# Nanobody mutations against a primase C-terminal domain-containing protein

The target is a primase C-terminal domain-containing protein from Enterobacteriaceae.

Target sequence: KKEVRKSIVAEGRNTALFDNLRFYAYSIIFKYQKNDDFCGFMSALEEEAENINDSFEDQLSFKEINHTIRSISSWVWGTFDSDTFSEIQSNRAKK

Starting nanobody, numbered sequentially along the chain: EVQLVESGGGLVQAGGSLRLSCVASGITSDMKMAAWYRQPPGNERDWVATIEGDEILYADSVKGRFTVSRDNAKNTLYLQMNSLEPEDTATYYCWDMDRKIWGQGTLVTVSS

Backbone model:
Amino acid sequence: KKEVRKSIVAEGRNTALFDNLRFYAYSIIFKYQKNDDFCGFMSALEEEAENINDSFEDQLSFKEINHTIRSISSWVWGTFDSDTFSEIQSNRAKK
Amino acid sequence: EVQLVESGGGLVQAGGSLRLSCVASGITSDMKMAAWYRQPPGNERDWVATIEGDEILYADSVKGRFTVSRDNAKNTLYLQMNSLEPEDTATYYCWDMDRKIWGQGTLVTVSS
Repeated sequence: KKEVRKSIVAEGRNTALFDNLRFYAYSIIFKYQKNDDFCGFMSALEEEAENINDSFEDQLSFKEINHTIRSISSWVWGTFDSDTFSEIQSNRAKK
Repeated sequence: EVQLVESGGGLVQAGGSLRLSCVASGITSDMKMAAWYRQPPGNERDWVATIEGDEILYADSVKGRFTVSRDNAKNTLYLQMNSLEPEDTATYYCWDMDRKIWGQGTLVTVSS
């Protein structure tokens, strides 16, 4: 259903996990950042990673999944910034 | 210094098309990592699409109807929106992921 995208680092299943989990992270990141809820963000990614892994015939190990989760969560959380967006919204209201 | 300016929004009937532009000023390098988000009235931001180098990722709700492209010579990111539906009504924002800057947004209203 979802398109599988290539990854620089992963073999086929690792690539599929990385791409699909990253895709999911983009869709939910601001929901968690608005409440500064990194723990909730991590829990949501863990749950989705398990769902993705369950779809594989030969499942990835716990260590591989956790590595991917930590890599994606750290990068997405550090890259996306809801505070900057709120500042833009405030400036629009003043005009 | 660096600014993103969206344009191309407006009122369109369902089934119609619009092309949004996001022009980056003050940059000397490509927008390698960028995204389109939209905020429907009274709702949270929804992810629309992300461009990461040569790869483009789309939300399921817009896949097949929306297309992202980039013109590096003009430092411009485009969002071509086809087969528009009333639920596509939102303010559309472009997001430079590397520099962590948002555009000011352009409103798209799709009437039934």

All structures and binding outcomes here are computed predictions, not measurements.

## K to Y at position 100

Against the target, the form with K to Y at position 100 is predicted to perform worse than the starting design, which remains the current lead. This CDR3 mutation trades a positive charge for an aromatic ring. Neither molecule is placed reliably on the target, so contacts cannot explain the difference.

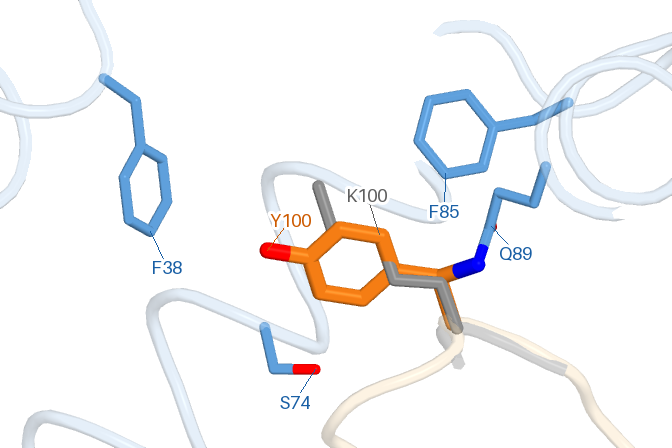
K to Y at position 100, with the old binder overlaid on the new pose, showing the old side chain in gray, the new in orange and target F38, S74, F85 and Q89 in blue. Throughout, dashed lines are the polar contacts of just the one model drawn; the discussion ignores those that don't recur across predictions.

## E to R at position 55, M to F at position 97

For E to R at position 55 with M to F at position 97, computed binding is greatly improved relative to the current lead. The nanobody now adopts a defined pose. In CDR2, R55 forms a salt bridge with target D19, which glutamate would probably repel, although it also lies near the like charge of target R22. In CDR3, F97 rests against target Y26 and F80, suitable aromatic partners for its ring. Both mutations are carried forward, and neither can be credited alone.

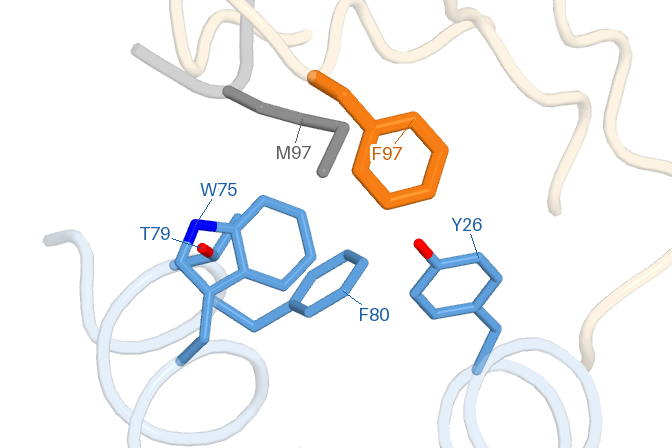
M to F at position 97, with target Y26, W75, T79 and F80.

## L to V at position 57

With L to V at position 57, predicted binding improves, and the mutant becomes the current lead. Both CDR2 side chains touch target F23, so no new partner explains the gain. The shorter, beta-branched valine may simply fit that ring better.

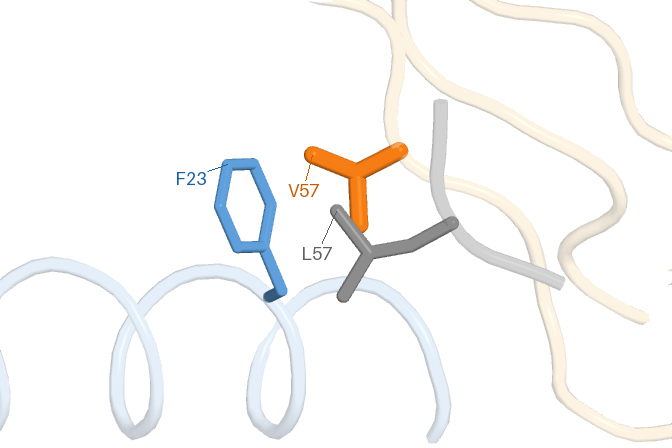
L to V at position 57, with target F23.

## T to I at position 50

In the event of T to I at position 50, affinity is expected to stay about level. Either CDR2 residue contacts target F23 and Y26. In the framework, D46 gains packing and a hydrogen bond with target S27, and W47 gains a hydrogen bond to the backbone of target F23. Binder W102 loses contact with target F80, possibly offsetting these gains. The current lead stands.

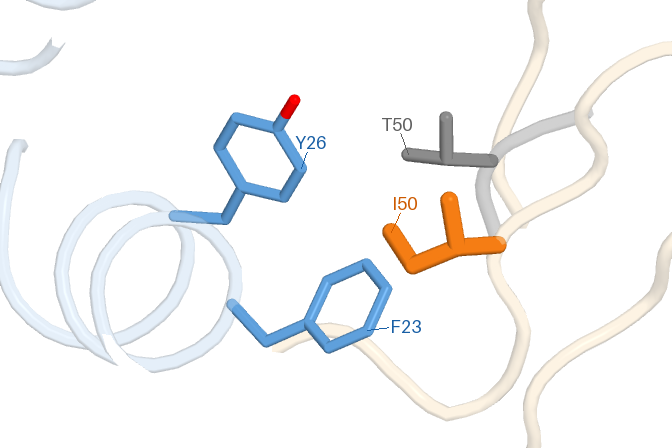
T to I at position 50, with target F23 and Y26.

## S to G at position 29

The form with S to G at position 29 is predicted to perform on a par with the current lead and is not adopted. This CDR1 position makes no lasting target contact with or without its hydroxyl side chain.

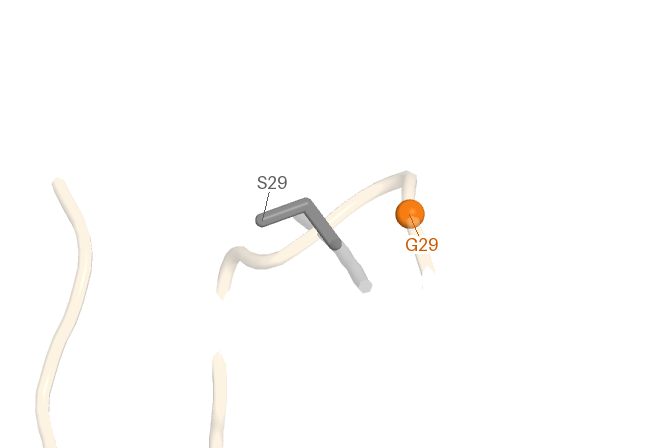
S to G at position 29, with no target residue near enough to draw.

## E to N at position 52, F to S at position 97

For E to N at position 52 with F to S at position 97, computed binding is greatly weakened. In the current lead, E52 of CDR2 pairs with target R22, while F97 lies against target Y26, W75 and F80. The mutant lacks both the charge and the ring, has no reliable pose and is dropped. Either loss could be responsible.

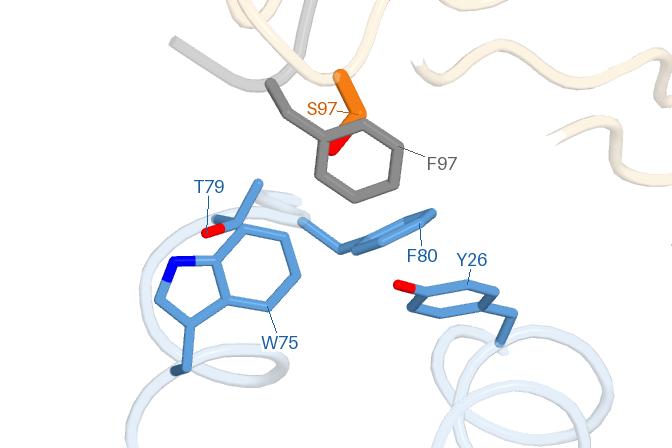
F to S at position 97, with target Y26, W75, T79 and F80.

## E to L at position 52

With E to L at position 52, predicted binding suffers severely, and the current lead stands. Leucine cannot form the salt bridge to target R22, and the pose becomes uncertain. Because this mutation is isolated, it suggests that the charge pair anchors CDR2.

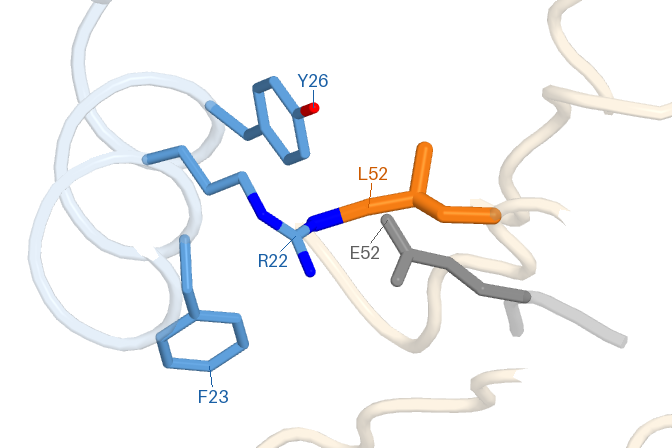
E to L at position 52, with target R22, F23 and Y26.

## S to G at position 29, M to L at 31, M to N at 33, T to I at 50

Given S to G at position 29, M to L at 31, M to N at 33 and T to I at 50, affinity is expected to increase. CDR1 positions 29 and 31 have no stable target contact before or after, and N33 gives up the packing of M33 against target Y26 and W75. Binder I50 still touches target F23 and Y26, and the framework hydrogen bonds from D46 to target S27 and from W47 to target F23 reappear. This time binder W102 keeps its contact with target F80.

The mutations at 29 and 50 are each neutral alone, so the gain may come from the other two or from the combination. All four enter the current lead.

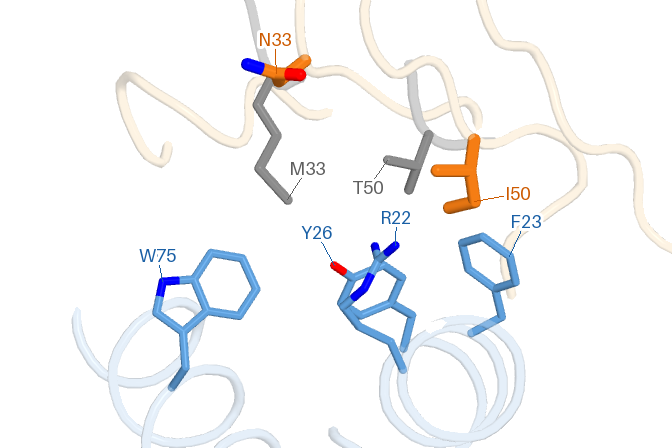
T to I at position 50 and M to N at position 33, with target R22, F23, Y26 and W75.

## N to M at position 33, I to T at position 50

The form with N to M at position 33 and I to T at position 50 is predicted to perform worse than the current lead. Binder M33 regains target W75 and framework Q39 meets target F85. However, T50 keeps only target Y26, losing F23, and the binder's D46 and W47 hydrogen bonds disappear. The N33 and I50 pair is retained and appears useful, perhaps because nonpolar isoleucine helps seat the framework against the target helix.

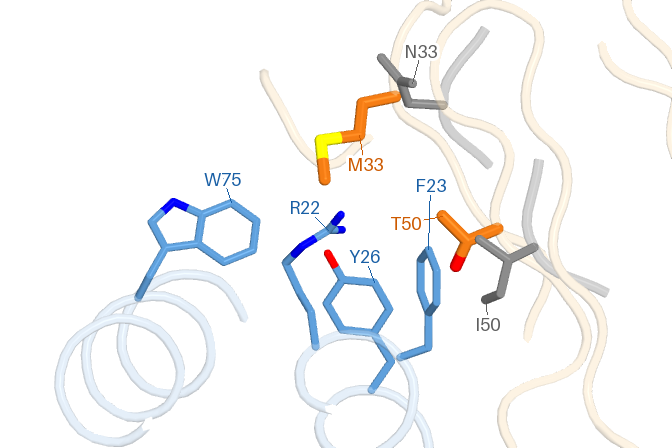
I to T at position 50 and N to M at position 33, with target R22, F23, Y26 and W75.

## V to A at position 57

For V to A at position 57, computed binding is greatly weakened relative to the current lead. Alanine still reaches target F23, and binder Q39, E52 and R55 add contacts with target F85, Y26 and D19, respectively. The framework hydrogen bonds from D46 and W47 are lost, however. A lone methyl group may cover the ring too thinly and let the interface shift. V57 is kept.

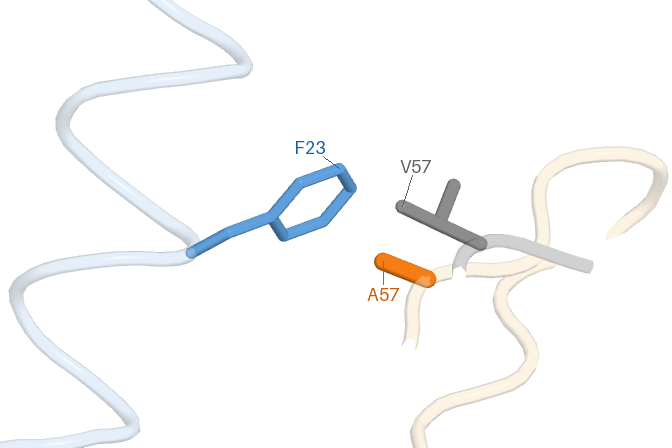
V to A at position 57, with target F23.

## I to V at position 50, E to D at 52, R to P at 55, K to R at 100

With I to V at position 50, E to D at 52, R to P at 55 and K to R at 100, predicted binding suffers severely. The conservative replacements keep their partners: V50 with target F23 and Y26, D52 with target R22, and R100 with target T79. Proline loses the salt bridge to target D19 and may distort CDR2, while binder D46 separates from target S27. P55 is a plausible cause, though it is not tested alone. None of the four is kept.

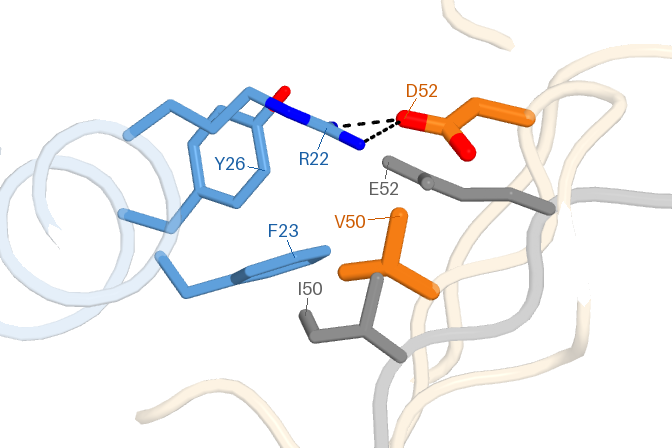
I to V at position 50 and E to D at position 52, with target R22, F23 and Y26.

## F to Y at position 97

In the event of F to Y at position 97, affinity is expected to fall sharply. Phenylalanine contacts target Y26, W75 and F80, whereas tyrosine keeps only W75. Binder W102 also loses target F80. The added hydroxyl probably lacks room or a polar partner in this aromatic cluster, and F97 stays.

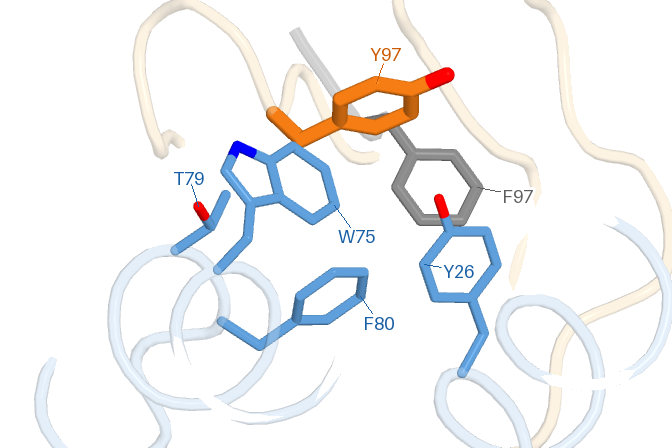
F to Y at position 97, with target Y26, W75, T79 and F80.

## F to V at position 97

The form with F to V at position 97 is predicted to perform far worse than the current lead and is discarded. No dependable pose remains. Valine is nonpolar but probably too short to span target Y26, W75 and F80 as the phenyl ring does.

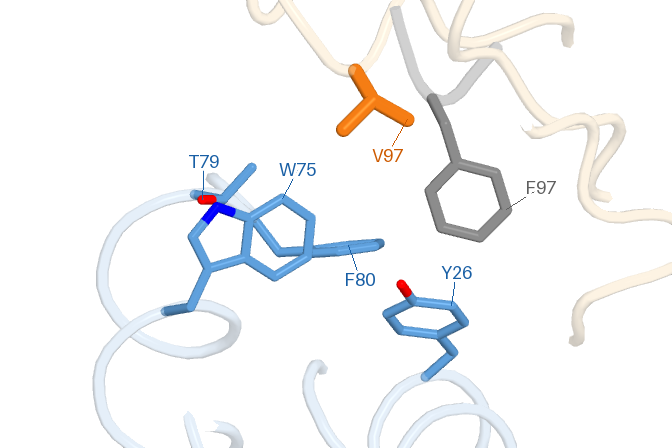
F to V at position 97, with target Y26, W75, T79 and F80.

## E to W at position 52, V to M at 57, W to L at 95, K to L at 100

For E to W at position 52, V to M at 57, W to L at 95 and K to L at 100, computed binding is greatly weakened. The replaced residues engage target R22, F23, F80 and T79, respectively, and the mutant cannot be placed reliably. Losing the position 52 salt bridge may be enough, but the effects cannot be separated. The current lead stands.

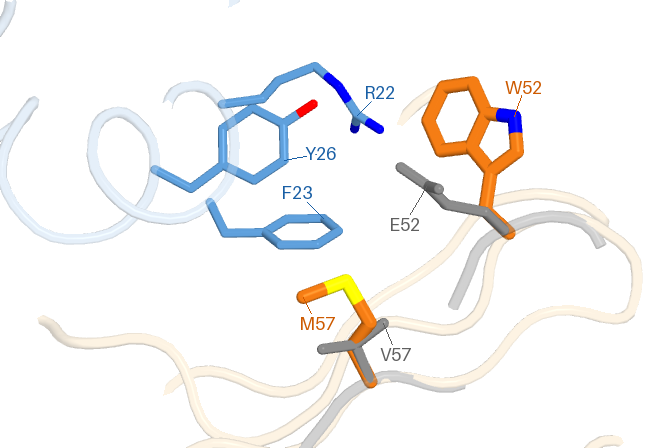
E to W at position 52 and V to M at position 57, overlaid on the earlier design's pose, with target R22, F23 and Y26.

## W to F at position 95

With W to F at position 95, predicted binding is essentially unaffected. The CDR3 phenylalanine preserves the contact with target F80 and adds one with target T79, suggesting that a smaller aromatic ring suffices here. The current lead keeps W95.

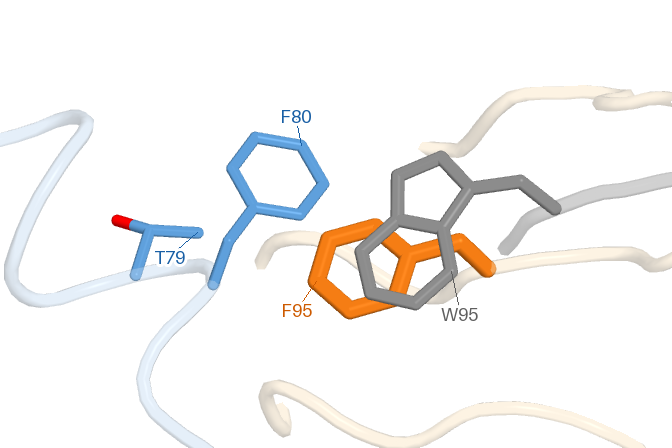
W to F at position 95, with target T79 and F80.

## W to Y at position 95, F to V at position 97

Given W to Y at position 95 and F to V at position 97, affinity is expected to drop steeply. Binder Y95 retains target F80 and hydrogen-bonds to the backbone of target T79, while framework R45 bonds to target S82. Yet V97 only grazes target W75 and T79, and the binder's D46 and W47 hydrogen bonds vanish. Since valine at 97 is also damaging alone, the missing ring is the likelier cause. Neither mutation is kept.

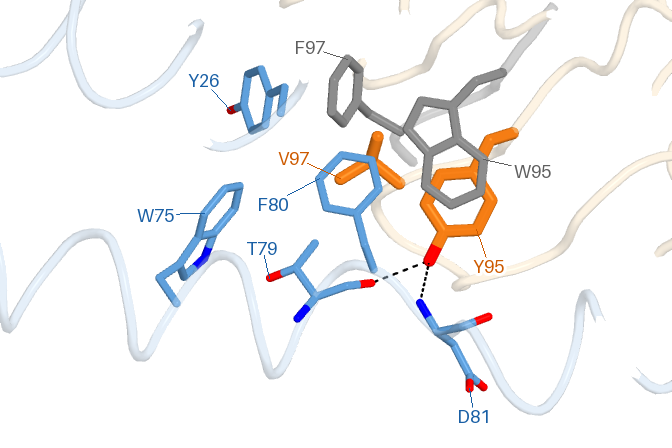
F to V at position 97 and W to Y at position 95, with target Y26, W75, T79, F80 and D81.

## E to S at position 52, W to E at position 95

The form with E to S at position 52 and W to E at position 95 is predicted to perform far worse than the current lead and is discarded. Its pose is unresolved. Serine removes the charge opposite target R22, and glutamate puts a charge where tryptophan meets target F80. Either could contribute.

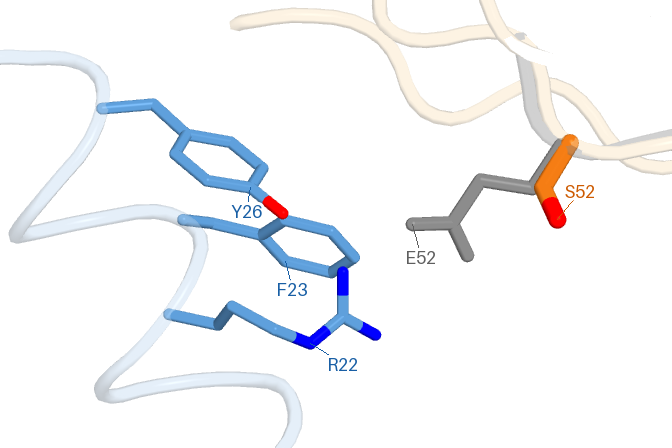
E to S at position 52, overlaid on the earlier design's pose, with target R22, F23 and Y26.

## The resulting design

The best design carries E to R at position 55, M to F at 97, L to V at 57, S to G at 29, M to L at 31, M to N at 33 and T to I at 50. It is predicted to bind far better than the starting nanobody, through a confidently modelled interface.

Final sequence: EVQLVESGGGLVQAGGSLRLSCVASGITGDLKNAAWYRQPPGNERDWVAIIEGDRIVYADSVKGRFTVSRDNAKNTLYLQMNSLEPEDTATYYCWDFDRKIWGQGTLVTVSS

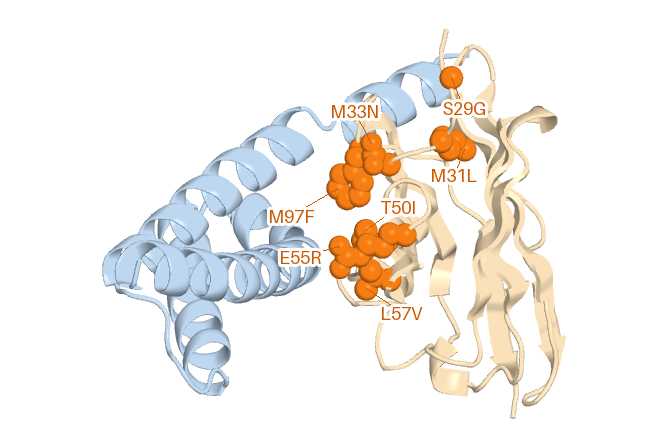
The final complex, with the target in pale blue, the binder in pale orange and side chains that differ from the start as orange spheres.

## What the target wants from a binder

The predictions favor nonpolar side chains fitted to the target's aromatic helical surface. In CDR3, that means phenylalanine at 97 against target Y26, W75 and F80, and tryptophan or phenylalanine at 95 against target F80. In CDR2, valine at 57 suits target F23, and isoleucine at 50 is favored in combination with asparagine at 33. Complementary charges flank this packing, with an acid at 52 for target R22 and arginine at 55 for target D19.

The framework completes the modelled interface. Y37, R45 and W102 cover target F30, E44 pairs with target K34, and D46 and W47 hydrogen-bond to target S27 and F23.

The predictions disfavor shrinking the side chain at 97 or adding a hydroxyl to it, removing the acid at 52, and trimming 57 to alanine. Proline at 55 and glutamate at 95 are also suspect, though seen only alongside other mutations.